# Fitting a minibinder to a surface of mixed charge and hydrocarbon

How does a protein cover a greasy surface when charged side chains run right through it? That is the problem posed by our target, a DUF2017 family protein from Naasia. The site spans several helices and a proline-bearing loop, with leucines and aromatic rings lying beside arginines and aspartates. A binder has to displace water from the nonpolar patches without leaving the charges stranded.

Here is the target sequence: MTGFARVGPVLERHFDGQERALLRRLCEELAELMESAGDPAEVVPGDRVVARLLPDPYPDDAAASTEFQGFVRSRLAEDKAGTVRALAHDLSSGDADVGVLVRLDEQRIEVWLRGLTDLRLALFERAEEEWDRSQRRSLEQLLDWLGWLLSDLLDQLDG

And here is our starting minibinder, 83 residues long: MKKKKKAKEIIKEAEKQDNPFKYFAEQAEKYYGLDKDKPEKIFMAHFFKLFSDIIYLEKSDDPNDKKVAKYFKKKLEKIVEEL

Predicted structure:
Amino acid sequence: MTGFARVGPVLERHFDGQERALLRRLCEELAELMESAGDPAEVVPGDRVVARLLPDPYPDDAAASTEFQGFVRSRLAEDKAGTVRALAHDLSSGDADVGVLVRLDEQRIEVWLRGLTDLRLALFERAEEEWDRSQRRSLEQLLDWLGWLLSDLLDQLDG
Amino acid sequence: MKKKKKAKEIIKEAEKQDNPFKYFAEQAEKYYGLDKDKPEKIFMAHFFKLFSDIIYLEKSDDPNDKKVAKYFKKKLEKIVEEL
């Protein structure tokens, strides 16, 4: 696998058409989930991804939980949705059938670190669900790829 | 008039708690004056985002996840120290 390369103040990596399409799809799906979860009228009880990414620090104190969720949850959900949509946008230029050269300055590196982490955490929670062997194997390969990509980004920050 | 605790100490102790998120929220209110204001609740949301990620990634057997957790710990420590 080819990692990011430093070109002056930015990091660059070519994403081929399959990587590009896959990562955009994951980002869009997570963004939609976060946008839905941020709407109090649409909360689906027991969604493991929502519980992971939008934690409730007061599960045993209904009044504190309601106050926290009524204000903090929607803002956190908006922030997470915006982060992964920004990541997807970085993959959106050019011809969809060919890859894209992604260029990340310092601010965009932070967007990618946070977005890729949330995608990986969401996939960990989905991996706990029942899947057939082929689906589970594909999910594990995706988890491994995202973990590697995060580590590669961090290695380039440390020099 | 209480001295600020070092962020590292608060994060490390929170990781030992049965409810690390509640412990962290209580320490932030106690030592950094984060209470009922709207801006403070937004700030708390960002804390919980990073802290939630740290807790889960630290439990992973994957060394890449531990590396990411270490990065986010440093970010969280700087945010807390700037309060």
């Amino acid at each position: 696998m080819t990692g990011f390369a430093r070109v002056g103040p930015v990091l660059e990596r070519h994403f081929d058409g399959q990587e590009r399409a896959l990562l955009r799809r994951l980002c869009e799906e997570l963004a939609e989930l976060m946008e839905s979860a941020g709407d109090p009228a649409e909360v689906v009880p027991g969604d493991r991804v929502v519980a992971r990414l939008l934690p409730d620090p007061y599960p045993d104190d209904a009044a504190a939980s309601t106050e926290f969720q009524g204000f903090v949850r929607s803002r956190l959900a908006e922030d997470k949705a915006g982060t992964v949509r920004a990541l997807a946008h970085d993959l959106s230029s050019g011809d969809a059938d060919v890859g894209v050269l992604v260029r990340l300055d310092e601010q965009r590196i932070e967007v990618w670190l946070r977005g890729l982490t949330d995608l990986r955490l969401a996939l960990f929670e989905r991996a706990e669900e029942e899947w057939d062997r082929s689906q589970r194997r594909s999910l594990e390969q995706l988890l491994d790829w995202l973990g590697w990509l995060l580590s590669d980004l961090l290695d380039q920050l440390d020099g | 008039m209480k001295k600020k605790k070092k962020a590292k100490e608060i994060i490390k102790e929170a990781e030992k708690q049965d409810n690390p998120f509640k412990y962290f929220a209580e320490q932030a209110e106690k030592y950094y004056g984060l209470d009922k204001d709207k801006p403070e609740k937004i700030f708390m949301a960002h804390f919980f985002k990073l802290f939630s990620d740290i807790i889960y990634l630290e439990k992973s057997d994957d060394p890449n996840d531990k590396k990411v957790a270490k990065y986010f710990k440093k970010k969280l420590e700087k945010i807390v120290e700037e309060l």

Every structure and binding effect here is predicted by computation, and none has been measured in a laboratory. In each round, a script edits the binder that is the running best, and we compare the result with that design.

## The charged centre

We begin with K49D, and the design is predicted to bind better. On binder helix 3, Lys49 pairs with the target's Asp79 but also sits near its Arg114, positive against positive. Aspartate keeps the contact with target Leu76 and forms salt bridges to Lys80 and Arg114. Turning a repulsion into an attraction probably outweighs the new proximity to target Asp118. We carry K49D forward.

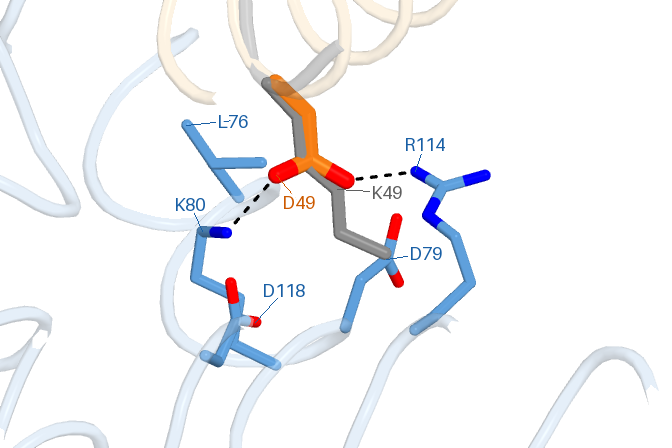
K49D among target Leu76, Asp79, Lys80, Arg114 and Asp118, with the old side chain gray, the new one orange and target residues blue. Each close-up shows one of several predicted models, with close polar atoms joined by dashes; the text follows the consensus of the predictions, so the two can differ.

## Helix 4 and the neighbouring end of helix 3

Next comes K41Y/S60Q/Y71I, a poorer predicted binder, so we set it aside. Tyr71, on binder helix 4, hydrogen-bonds to target Glu110 while lying against Leu113, Leu154 and Leu157. Isoleucine reaches only Leu113. That loss is a plausible cause, since the binder's Tyr41 adds packing and its Gln60 makes no lasting contact.

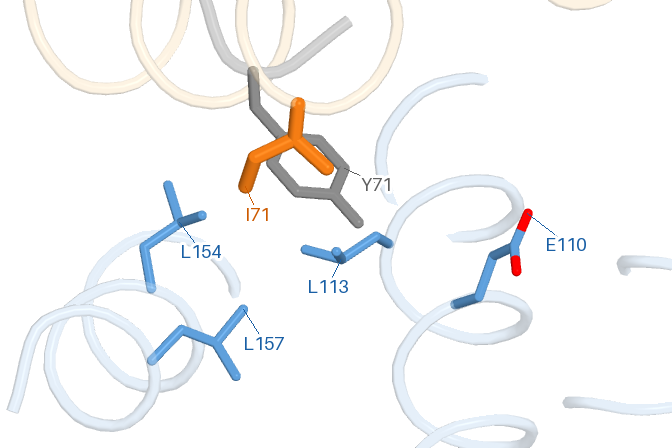
Y71I beside target Glu110, Leu113, Leu154 and Leu157.

F21I/K67R/F72L is expected to reduce affinity and is dropped. The binder's Ile21 still meets target Pro55 and Pro57, and its Arg67 adds a salt bridge to target Asp158. But binder Leu72 only grazes target Arg114, where phenylalanine rests on both Arg114 and Thr117. Packing thins, though we cannot assign the cost to one edit.

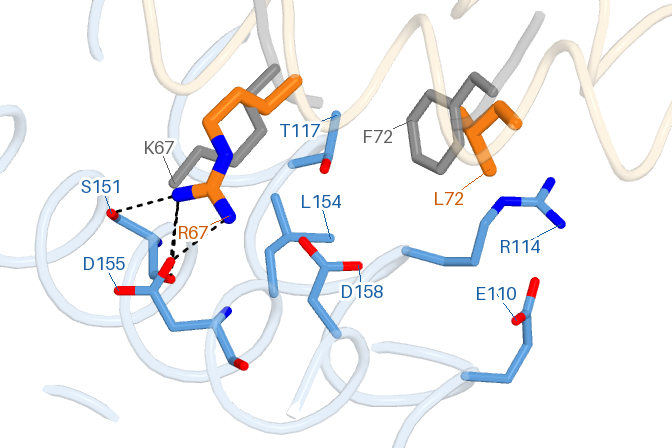
K67R and F72L with target Arg114, Thr117, Ser151, Asp155 and Asp158.

With A25V/Y56F/S60R we get a better predicted binder. Val25, on binder helix 2, trades target Tyr58 for Pro57 and Phe68. On helix 3, the binder's Phe56 keeps target Arg52 and Leu121 and adds Phe124, which binder Arg60 also reaches from the following loop. Broader nonpolar coverage likely explains the gain, and all three edits join the running best.

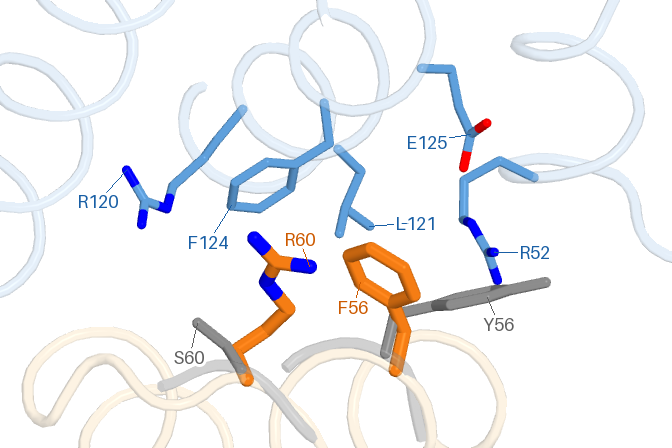
Y56F and S60R near target Arg52, Leu121 and Phe124.

The round with R60W/D65E/Y71L is predicted to be harmful, and we discard it. The binder's Trp60 spreads over more of the target, and its Glu65 preserves a salt bridge to target Arg120. Binder Leu71, however, loses the hydrogen bond to target Glu110 and scarcely reaches the neighbouring leucines. Extra contact in one place may not repay a loss in another.

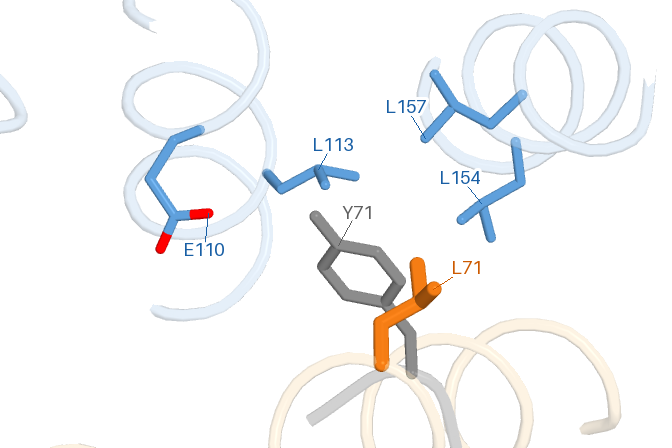
Y71L with target Glu110, Leu113, Leu154 and Leu157.

## The middle of helix 3

Now take E29K/S52N/D53I, which is predicted to bind far better. The binder's Asp53 sits near target Asp118, and isoleucine removes that repulsion while settling against Thr117. Binder Asn52 hydrogen-bonds to the backbone of target Arg52 and rests on Pro55, both of which serine only skims. Binder Lys29 just brushes target Tyr58. Charge relief and a closer fit may both contribute, and we keep the whole set.

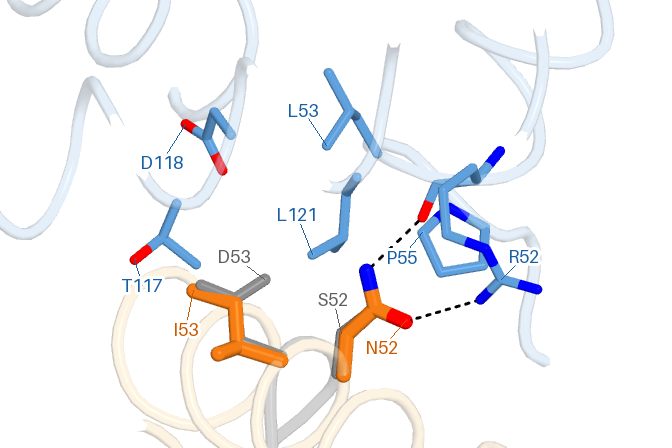
D53I and S52N among target Arg52, Pro55, Thr117 and Asp118.

I53L/L57Q/R60A is predicted to bind worse, so the running best stands. All three binder positions loosen: 53 from target Thr117, 57 from Leu121, and 60 from Phe124. Leucine is as large as isoleucine but branches farther from the backbone, which may suit this spot less well.

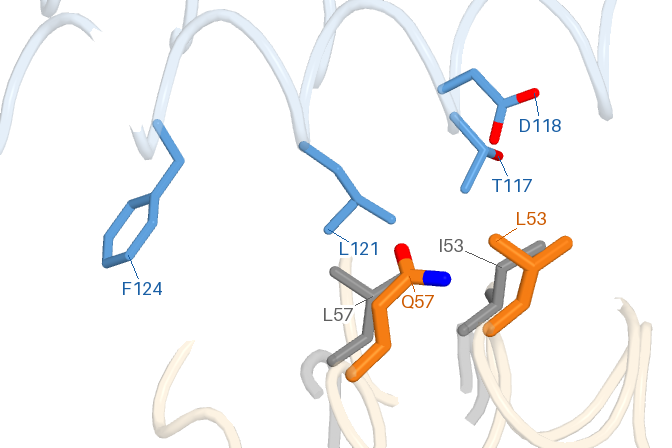
I53L and L57Q beside target Thr117, Asp118 and Leu121.

## The proline loop and the target's helical face

F21E/E26Y/V68M gives a far poorer predicted binder and is not kept. Phe21, on binder helix 2, covers target Pro55 and Pro57, and glutamate abandons both. The binder's Asn19 also loses its hydrogen bond to that loop. Binder Tyr26 makes no lasting contact, while Met68 retains valine's target partners, Leu150 and Leu154. Aromatic rings stack well on proline, so the lost phenylalanine is the leading suspect.

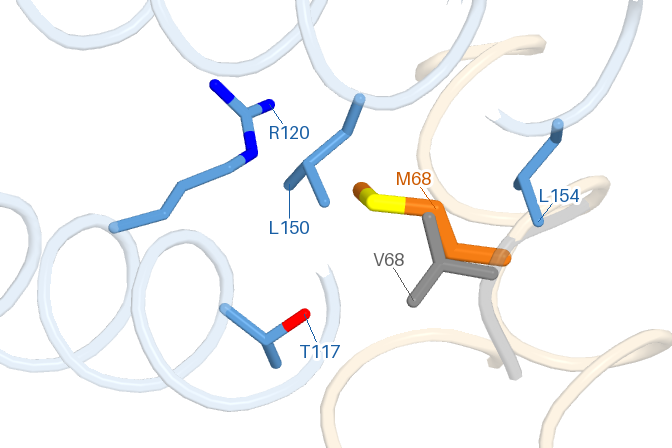
V68M with target Leu150 and Leu154.

For I53V/R60E/F72M, predicted binding is about the same, and we keep the running best. Valine, branched like isoleucine, still sits on target Thr117. Glutamate still touches target Phe124, suggesting that binder position 60 needs no positive charge. Methionine gives up most of the binder's Phe72 packing without an evident net cost.

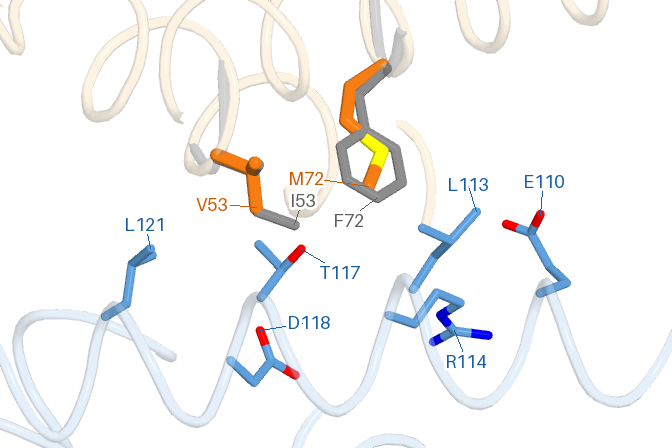
F72M and I53V near target Leu113, Arg114 and Thr117.

H46Q/L57M/K67H is predicted to be harmless, but earns no place in the design. The binder's Gln46 gives up only faint contacts, and its Met57 holds target Leu121 while adding Arg120. Binder His67 exchanges lysine's links to target Ser151 and Asp155 for a hydrogen bond to Asp158. Gains and losses may simply cancel.

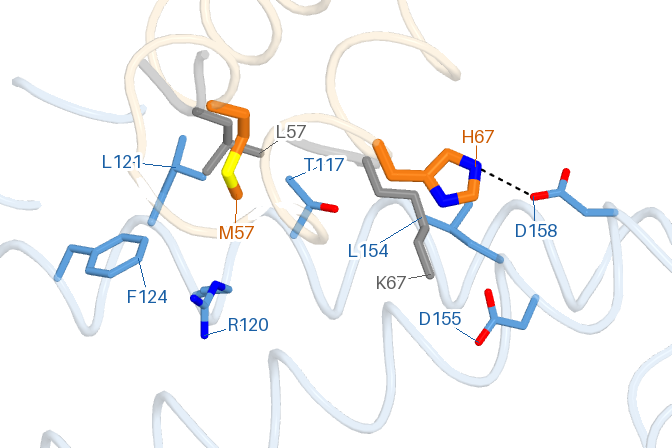
K67H and L57M with target Arg120, Leu121, Asp155 and Asp158.

F72R, on its own, leaves expected affinity essentially unchanged and is not adopted. The ring's packing on target Leu113, Arg114 and Thr117 gives way to a salt bridge with Glu110 and a hydrogen bond to the Leu113 backbone. The binder's Asp49 also loses its bridge to target Arg114. Polar contacts can apparently stand in for this ring.

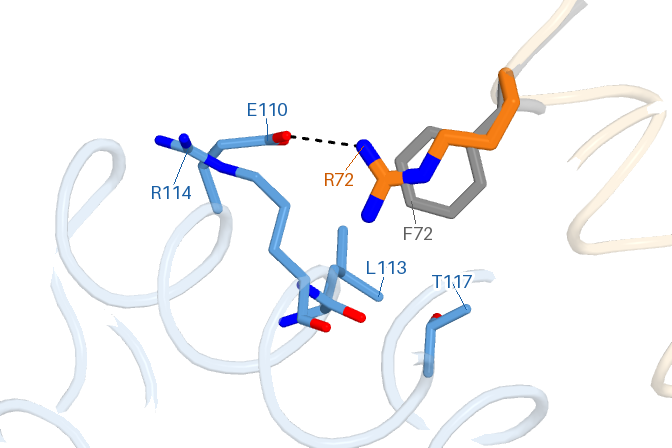
F72R among target Glu110, Leu113, Arg114 and Thr117.

We turn to F48R/Y71F/K75N, which is expected to reduce affinity sharply. On binder helix 3, Arg48 keeps the target's prolines but loses its Phe68, and the binder's Asn19, Phe21 and Lys22 each shed a contact with that loop. On helix 4, the other two edits remove the hydrogen bond and salt bridge to target Glu110. Either region could account for the drop, and we reject the set.

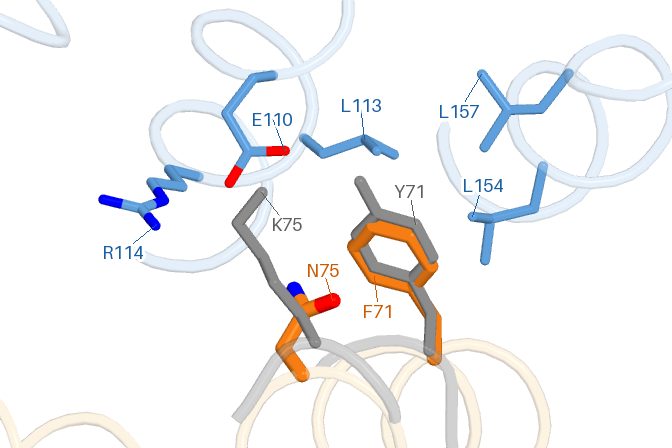
Y71F and K75N beside target Glu110, Leu113, Leu154 and Leu157.

L50E is predicted to be neutral. The binder's Leu50 hardly meets target Arg114, whereas glutamate forms a salt bridge with it. Perhaps this adds little because binder Asp49 already pairs with that arginine, or because both charges must shed water to meet. The running best stays.

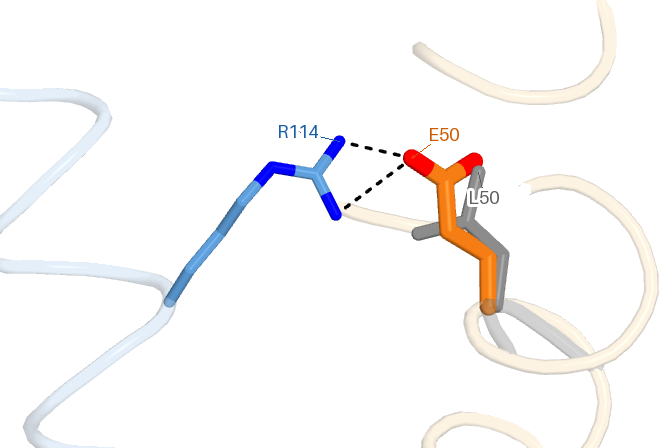
L50E next to target Arg114.

With K22V/F48L/Y71R, the design is predicted to bind far worse, and we leave it behind. The binder's Val22 shifts from target Tyr58 to Pro57, and its Leu48 retains target Phe68 but loses both prolines. Binder Arg71 pairs with target Glu110 yet leaves Leu113. Neither replacement tried at binder position 48 spans what phenylalanine does, which suggests that the ring matters, although position 71 changes both times too.

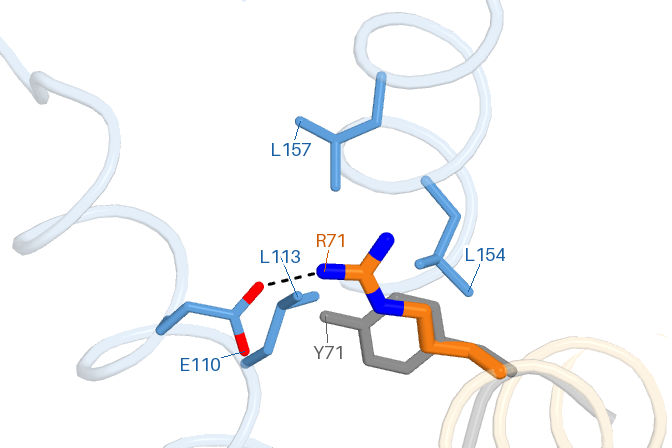
Y71R with target Glu110, Leu113 and Leu154.

## Around the rim and beyond

I42F is predicted to bind about as well as the running best, which we retain. Early in binder helix 3, Ile42 lies against target Phe71 and Arg75. Phenylalanine keeps only Arg75, while the binder's His46 gains a hydrogen bond to target Arg114. The larger side chain seems just to redistribute contacts.

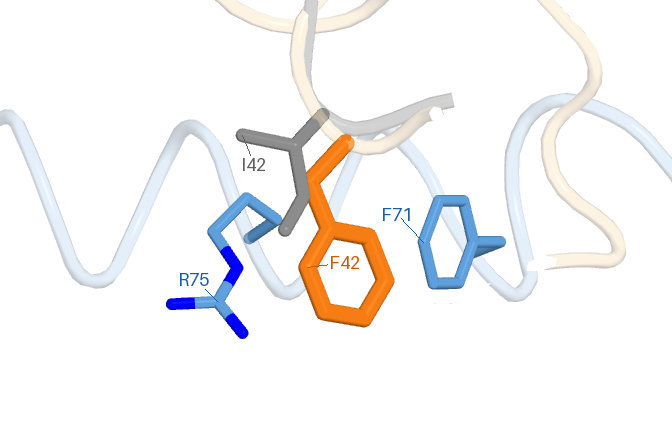
I42F beside target Phe71 and Arg75.

K22R/H46Q/N64L makes little difference to predicted binding and is not carried on. The binder's Arg22 stays on target Tyr58, and its Gln46 again has no lasting partner. On binder helix 4, Leu64 covers target Gly147 and Ser151 as asparagine does, but without the hydrogen bond to Ser151. That bond looks dispensable here.

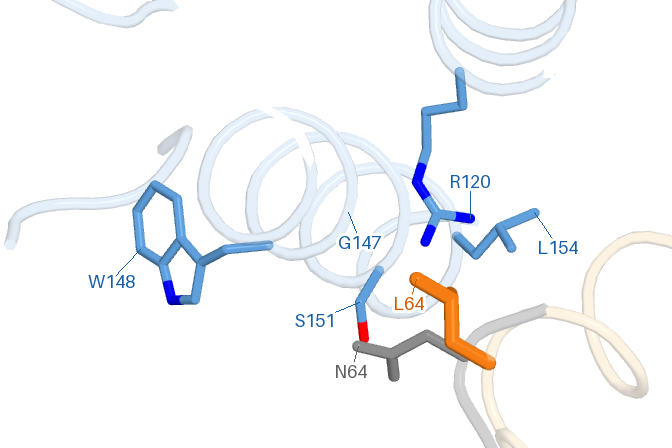
N64L near target Gly147, Trp148 and Ser151.

N19D/K38R/Y71E is predicted to be very harmful, so it too is dropped. The binder's Asn19 hydrogen-bonds to the backbone of target Pro57, and aspartate has no side-chain donor to do so. Binder Arg38 loses lysine's contact with target Phe71. Binder Glu71 keeps target Leu154 but loses Leu113 and Glu110, a fellow acid. Each edit removes something, so they may share the cost.

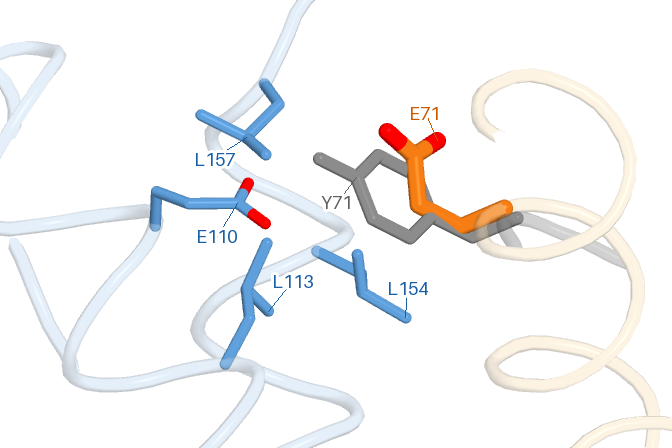
Y71E among target Glu110, Leu113, Leu154 and Leu157.

K2S is expected to enhance affinity, and it enters the running best. This position lies at the binder's amino terminus, where neither lysine nor serine stays in touch with the target. Elsewhere, binder Lys29 gains a hydrogen bond to target Tyr58, but contacts at the edited position do not explain the result.

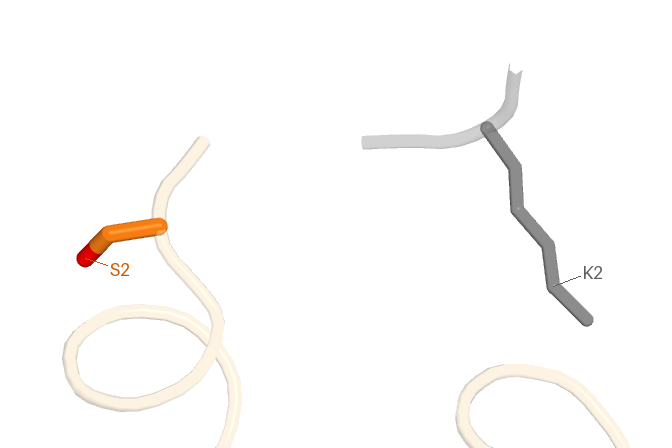
K2S, with the old binder laid onto the new pose and no target residue near enough to draw.

## What this target wants from a binder

Our overall best carries K2S/A25V/E29K/K49D/S52N/D53I/Y56F/S60R. It is predicted to bind far better than the starting design, and its interface is modelled with confidence.

Here is its sequence: MSKKKKAKEIIKEAEKQDNPFKYFVEQAKKYYGLDKDKPEKIFMAHFFDLFNIIIFLEKRDDPNDKKVAKYFKKKLEKIVEEL

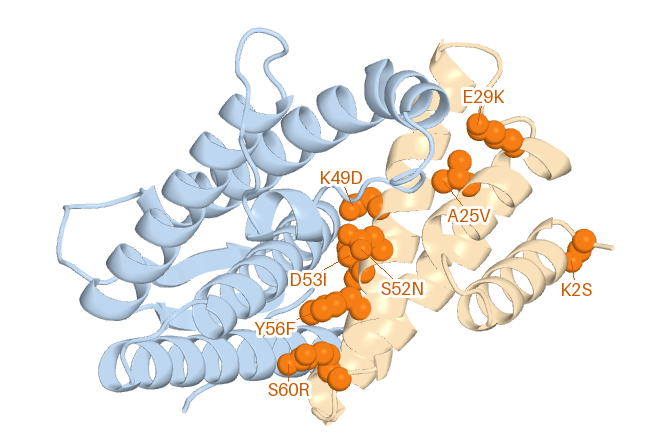
The whole final complex, with the target pale blue, the binder pale orange and side chains that differ from the start as orange spheres.

At the centre, the predictions favor an acid at binder position 49, facing target Lys80 and Arg114, a preference shown by a single edit. From grouped edits, they favor isoleucine or valine at binder position 53 against target Thr117, and asparagine at binder position 52 to reach the target backbone. Nearby, they favor binder Phe56, leucine or methionine at 57, and a side chain at 60 long enough to touch target Phe124.

On one flank, the target's proline loop and Phe68 appear best served by the binder's aromatic Phe21 and Phe48, with nonpolar Val25 and a hydrogen-bond donor at 19. On the other, binder Tyr71 offers a ring to the target's leucines and a hydroxyl to its Glu110. Every design that replaces this tyrosine is a poorer predicted binder, though none changes it alone. Binder positions 42, 46, 50, 64, 67 and 72 each tolerate at least one substitution.

The predictions argue against placing a positive charge at binder position 49, leaving an acid at 53 beside target Asp118, or stripping the rings from binder positions 21, 48 and 71. They favor a binder that covers both nonpolar flanks and matches the charges between them.